# Edits to a minibinder against a STAS-like domain

The binder covered a mixed surface on the STAS-like domain-containing protein from a Deltaproteobacteria bacterium: loops with exposed backbone and small nonpolar side chains, flanked by helices and dotted with charges. The binder was a helical minibinder of 64 residues. All structures and outcomes here were computed, and none was tested by experiment.

Target sequence: MTDRNMATIKIYDLLRKRALVTRESARAIKDLLVAPLDPNGGALALDFSGIEAVTPSFVDEIITVLGEAASVGRKGLRVVFLNPPTRLSGKFLAIARRHGLHMVESLPGTWTITKDAPAAETLP

Starting binder: SIIRTLERIPKTLEDIYNEASDRLHAAEASAKKDQRLIKALKRIIRIAGTLIEIVDEPDFDLMN

At the start, the binder's first helix lay along the target loop from Lys17 to Thr22, and its second helix reached target Thr55, Pro56 and Ser57. Each trial made two binder edits and was compared with the working design, the best so far.

Trial 1. With Pro10Leu and Asp59Asn, predicted affinity rose, and both were carried forward. In the first helix, Leu10 rested against target Val21, which proline had only grazed. In the second, Asn59 gained a hydrogen bond to target Ser57. Binder Pro58 lost its contacts, while binder Phe60 settled against target Pro56, Asp60 and Ile95. Either edit could have contributed.

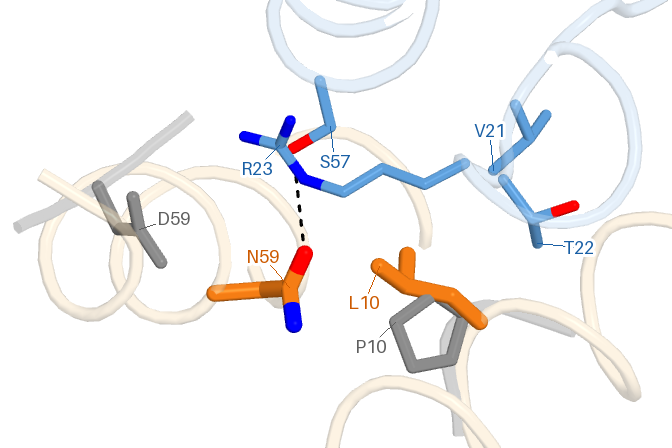
Pro10Leu and Asp59Asn near target Val21, Thr22, Arg23 and Ser57, with old side chains gray, new ones orange and target residues blue. Only one of the repeated predictions is pictured each time, with dashes for its possible hydrogen bonds; only those that persist from model to model count as bonds in the text.

Trial 2. Ala26Glu and Asp61Asn left predicted affinity about the same and were not kept. Neither position made lasting contact with the target, before or after.

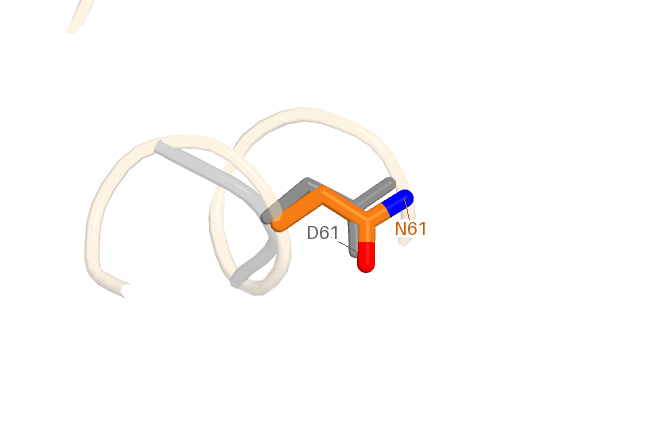
Asp61Asn, with no target residue near enough to draw.

Trial 3. Predicted affinity fell sharply with Asn18His and Asn59Thr. The small amide of binder Asn18 had hydrogen-bonded to the backbone of target Arg18 and Ala19, whereas histidine bonded to the backbone of Arg16. Thr59 lost the bond to target Ser57. Contacts gained elsewhere apparently did not compensate.

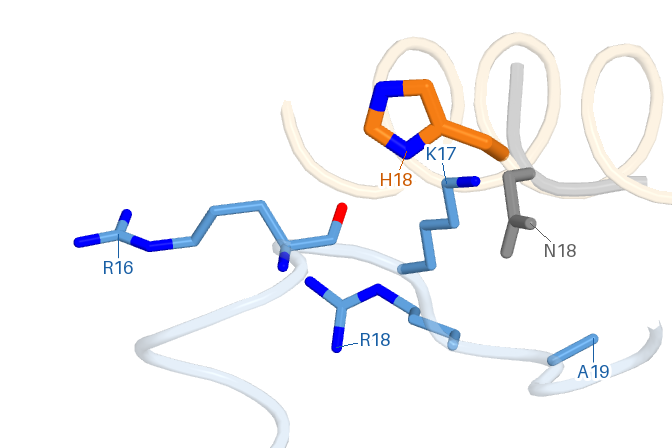
Asn18His beside target Arg16, Lys17, Arg18 and Ala19.

Trial 4. Tyr17Phe and Asp56Tyr were expected to reduce affinity greatly. Lacking a hydroxyl, Phe17 lost the hydrogen bond to target Glu52. Tyr56 still bonded to target Ser57 and added contact with Pro56, but binder Glu14 lost its salt bridge to target Lys17. The extra bulk may have disturbed the first helix's fit.

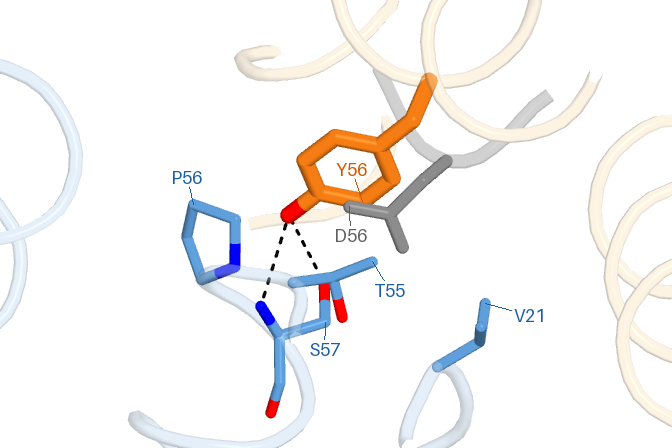
Asp56Tyr among target Val21, Thr55, Pro56 and Ser57.

Trial 5. For Leu10Met and Glu14Asn, predicted affinity was much lower. Met10 still touched target Val21. Binder Glu14 had formed a salt bridge with target Lys17 and hydrogen bonds to the Val21 and Thr22 backbone and the Thr22 and Ser25 side chains. The shorter, neutral asparagine lost all these bonds, the likelier cause.

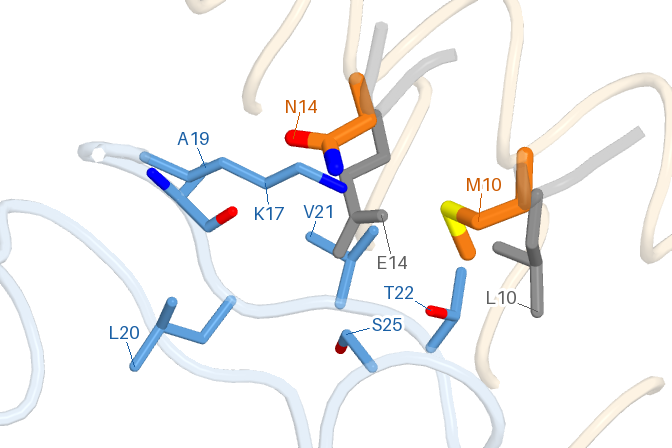
Glu14Asn and Leu10Met near target Lys17, Val21, Thr22 and Ser25.

Trial 6. Glu14Asp and Glu57Met brought a steep fall in predicted affinity. Asp14 kept the salt bridge to target Lys17 but lost the hydrogen bonds, suggesting that reach mattered as well as charge. Met57 also gave up a salt bridge to target Lys91, so the cost may have been shared.

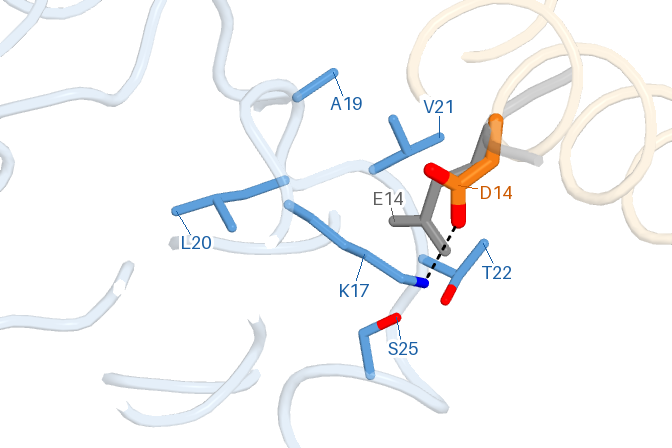
Glu14Asp facing target Lys17, Val21, Thr22 and Ser25.

Trial 7. After Glu28Lys and Asp61Asn, predicted affinity hardly moved, and the working design stood. Neither position engaged the target, which probably explains why even a charge reversal was tolerated.

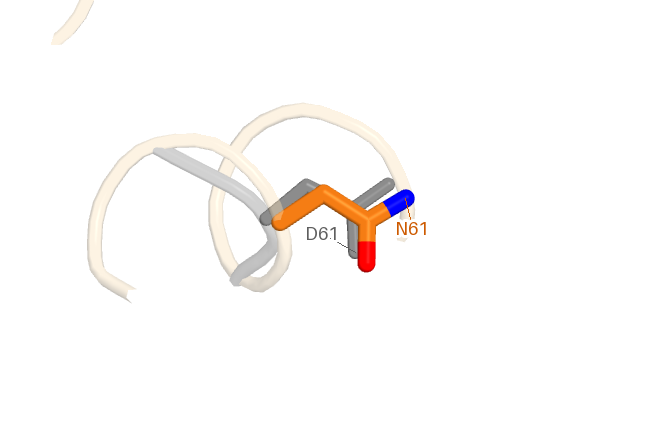
Asp61Asn, with no target residue within drawing range.

Trial 8. Ile52Leu and Phe60Lys lowered predicted affinity substantially. Binder Leu52 preserved the contact with target Val21. Lys60 lost the ring's contacts with target Pro56, Asp60 and Ile95 and only brushed Arg98, and binder Met63 left target Arg23. A flexible, charged chain was probably a poor cover for this partly nonpolar patch.

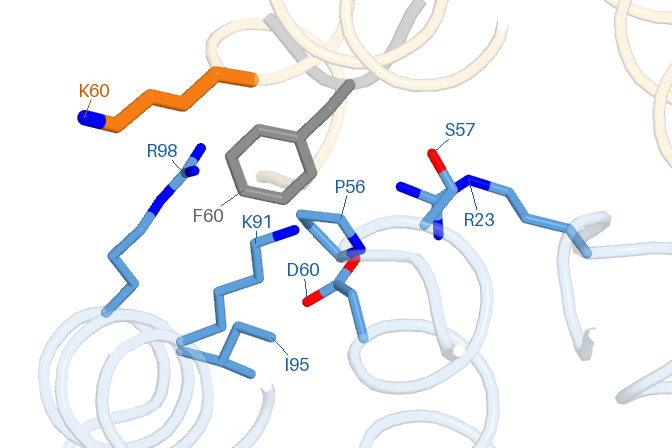
Phe60Lys near target Pro56, Asp60, Ile95 and Arg98.

Trial 9. With Glu14Tyr and Phe60Trp, predicted affinity dropped steeply. The binder could not be placed reliably, so the new contacts were unknown. Both edits put larger rings at closely engaged positions, and the first removed the carboxylate that had held the target loop.

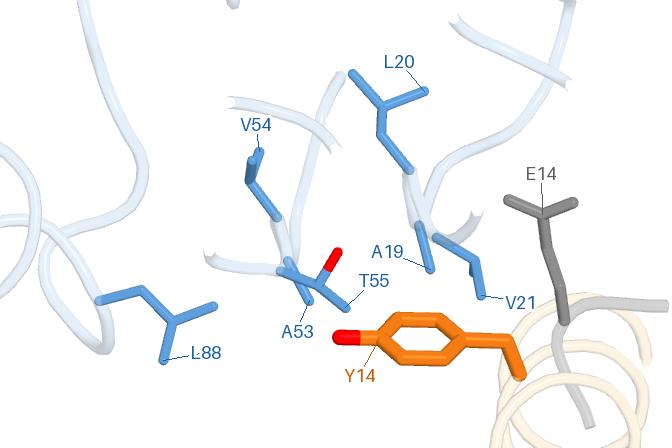
Glu14Tyr with target Ala19, Leu20, Val21 and Thr55.

Trial 10. Predicted affinity was far lower for Glu7Lys and Asn18Gln. Lys7 lost a marginal contact with target Arg23. Gln18 bonded to the backbone of target Arg16 and Arg18 but missed Ala19. The binder shifted, and its Glu14 lost bonds to target Ser25 and the Thr22 backbone. The longer amide may have pushed the helix out of register.

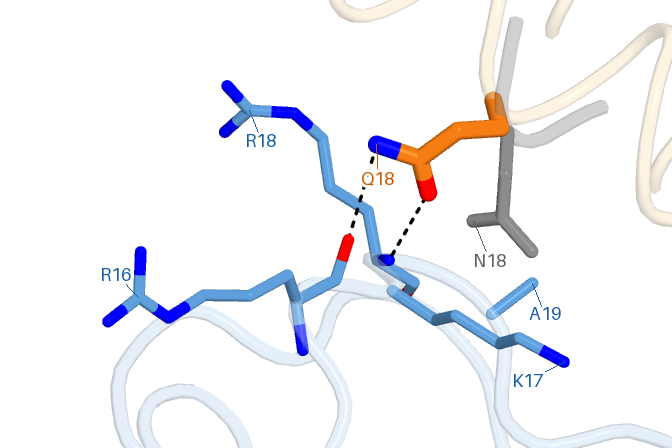
Asn18Gln alongside target Arg16, Lys17, Arg18 and Ala19.

Trial 11. Asn18Trp and His25Trp were expected to reduce affinity. The binder took a different pose: Trp18 left the target's Lys17 to Ala19 stretch for a patch including Pro56, Leu88 and Ile95, and Trp25 moved from target Arg18 to Arg98. Broad nonpolar contact apparently could not replace the earlier fit.

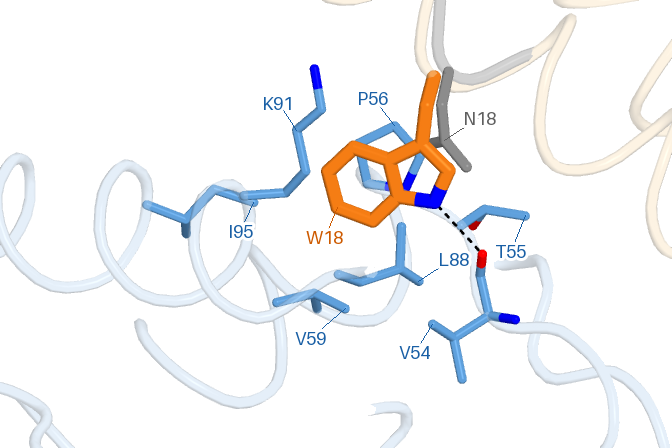
Asn18Trp near target Val54, Pro56, Leu88 and Ile95, with the old binder laid onto the new pose.

Trial 12. Asp22Tyr and Met63Ala made little difference to predicted affinity and were set aside. Tyr22 lost the salt bridge to target Arg18, and Ala63 retained only a faint contact with target Arg23. These interactions seemed dispensable.

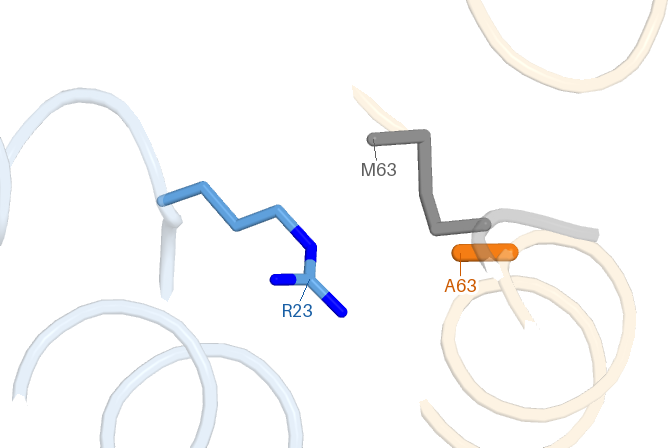
Met63Ala next to target Arg23.

Trial 13. Under Leu10Asn and Ile52Arg, predicted affinity fell heavily, and no reliable pose emerged. Both original side chains had lain against target Val21. Polar or charged replacements plausibly spoiled that nonpolar cluster, though their separate effects were unknown.

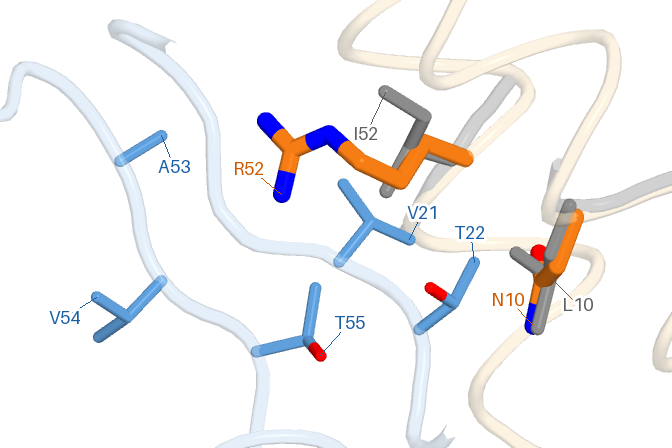
Ile52Arg and Leu10Asn with target Val21, Thr22, Ala53 and Thr55.

Trial 14. Leu10Phe and Tyr17Phe gave much lower predicted affinity. Phe10 still met target Val21. Phe17 added contact with target Arg18 and Ala53 but again lacked the hydrogen bond to Glu52. The repeat pointed to the hydroxyl, although crowding by Phe10 could not be excluded.

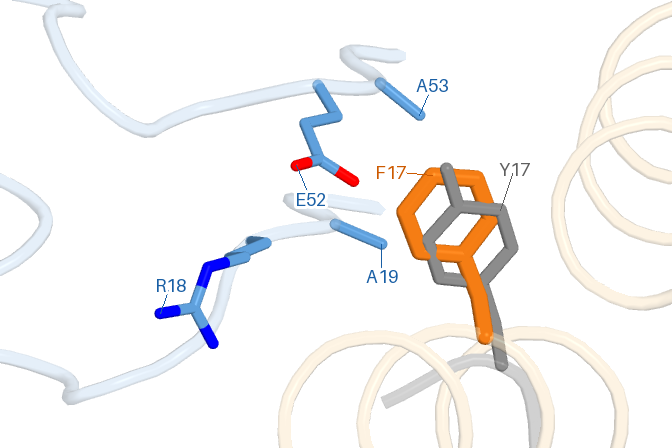
Tyr17Phe beside target Arg18, Ala19, Glu52 and Ala53.

Trial 15. Glu14Tyr with Met63Ala was expected to reduce affinity markedly. Tyr14 leaned on target Val21 and Thr22 without glutamate's salt bridge or hydrogen bonds, and Ala63 again scarcely reached target Arg23. Since Met63Ala had been tolerated in trial 12, losing Glu14 was the probable cause.

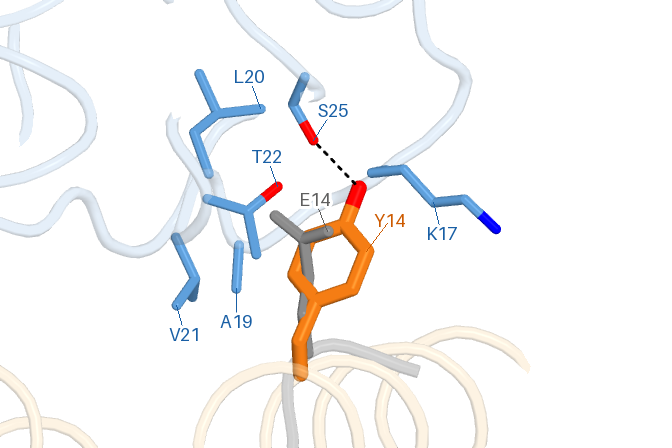
Glu14Tyr by target Lys17, Val21, Thr22 and Ser25.

Trial 16. Predicted affinity was higher with Glu28Ile and Asn59Tyr, and both joined the working design. Position 28 stayed clear of the target. Tyr59 traded the hydrogen bond to target Ser57 for one to Arg23 and lay against both residues. Its combination of a broad ring and a polar tip was the likelier source of the gain.

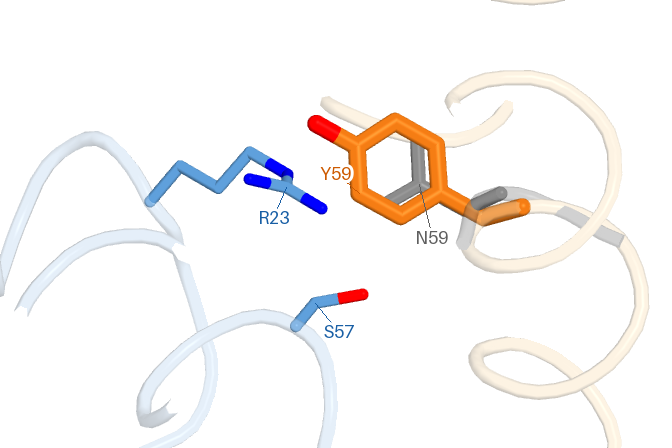
Asn59Tyr with target Arg23 and Ser57.

Trial 17. His25Asp and Asp56Leu caused a large fall in predicted affinity. Asp25 formed a salt bridge with target Arg18, while binder Asp22 lost its own. Leu56 touched target Thr55 and Pro56 but could not hydrogen-bond to Ser57, and binder Tyr59 lost its bond to target Arg23. A small polar residue may suit position 56 better.

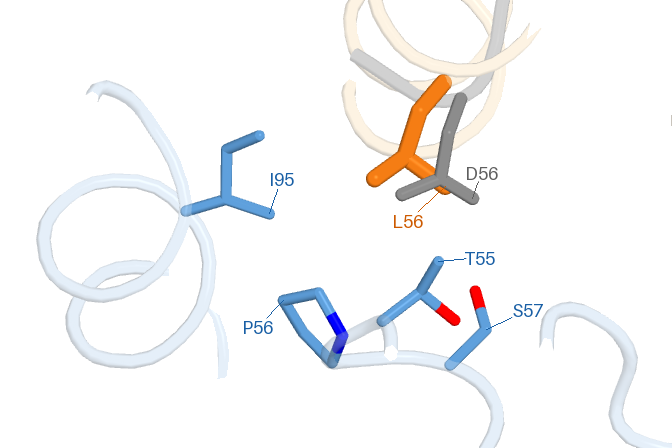
Asp56Leu near target Thr55, Pro56, Ser57 and Ile95, with the old binder laid onto the new pose.

The best design came from trial 16 and carried Pro10Leu, Glu28Ile and Asp59Tyr relative to the start. Its predicted affinity was much higher than the starting binder's, and its interface was modelled with confidence.

Final binder: SIIRTLERILKTLEDIYNEASDRLHAAIASAKKDQRLIKALKRIIRIAGTLIEIVDEPYFDLMN

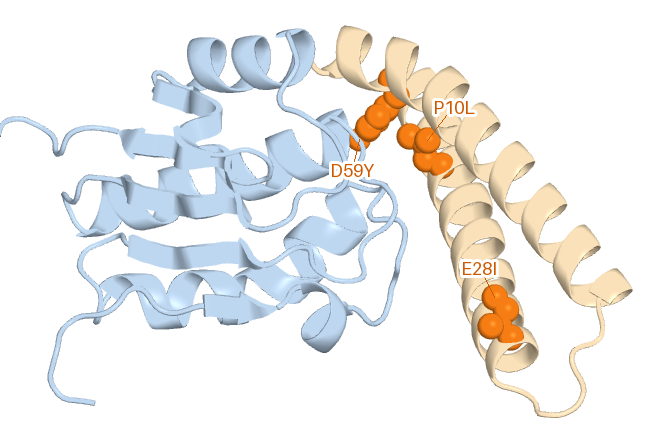
The final complex, with the target pale blue, the binder pale orange and side chains that differ from the start as orange spheres.

Because edits came in pairs, the preferences of single positions remained inferences. On the first helix, the predictions favored precise polar contacts: binder Glu14 reaching target Lys17, Ser25 and the loop backbone between them, binder Asn18 bonding to the backbone of target Arg18 and Ala19, and binder Tyr17 offering its hydroxyl to target Glu52. They also favored nonpolar side chains around target Val21, supplied by binder Leu10 and Ile52.

On the second helix, the predictions favored binder Asp56 bonding to target Ser57, Tyr59 against target Arg23, and Phe60 over target Pro56 and Ile95. Binder positions 22, 26, 28, 61 and 63 appeared tolerant. The changes to avoid were altering side-chain length at binder positions 14 and 18, removing the hydroxyl at 17, adding bulk at 56, and putting polar or charged groups against the target's nonpolar patches.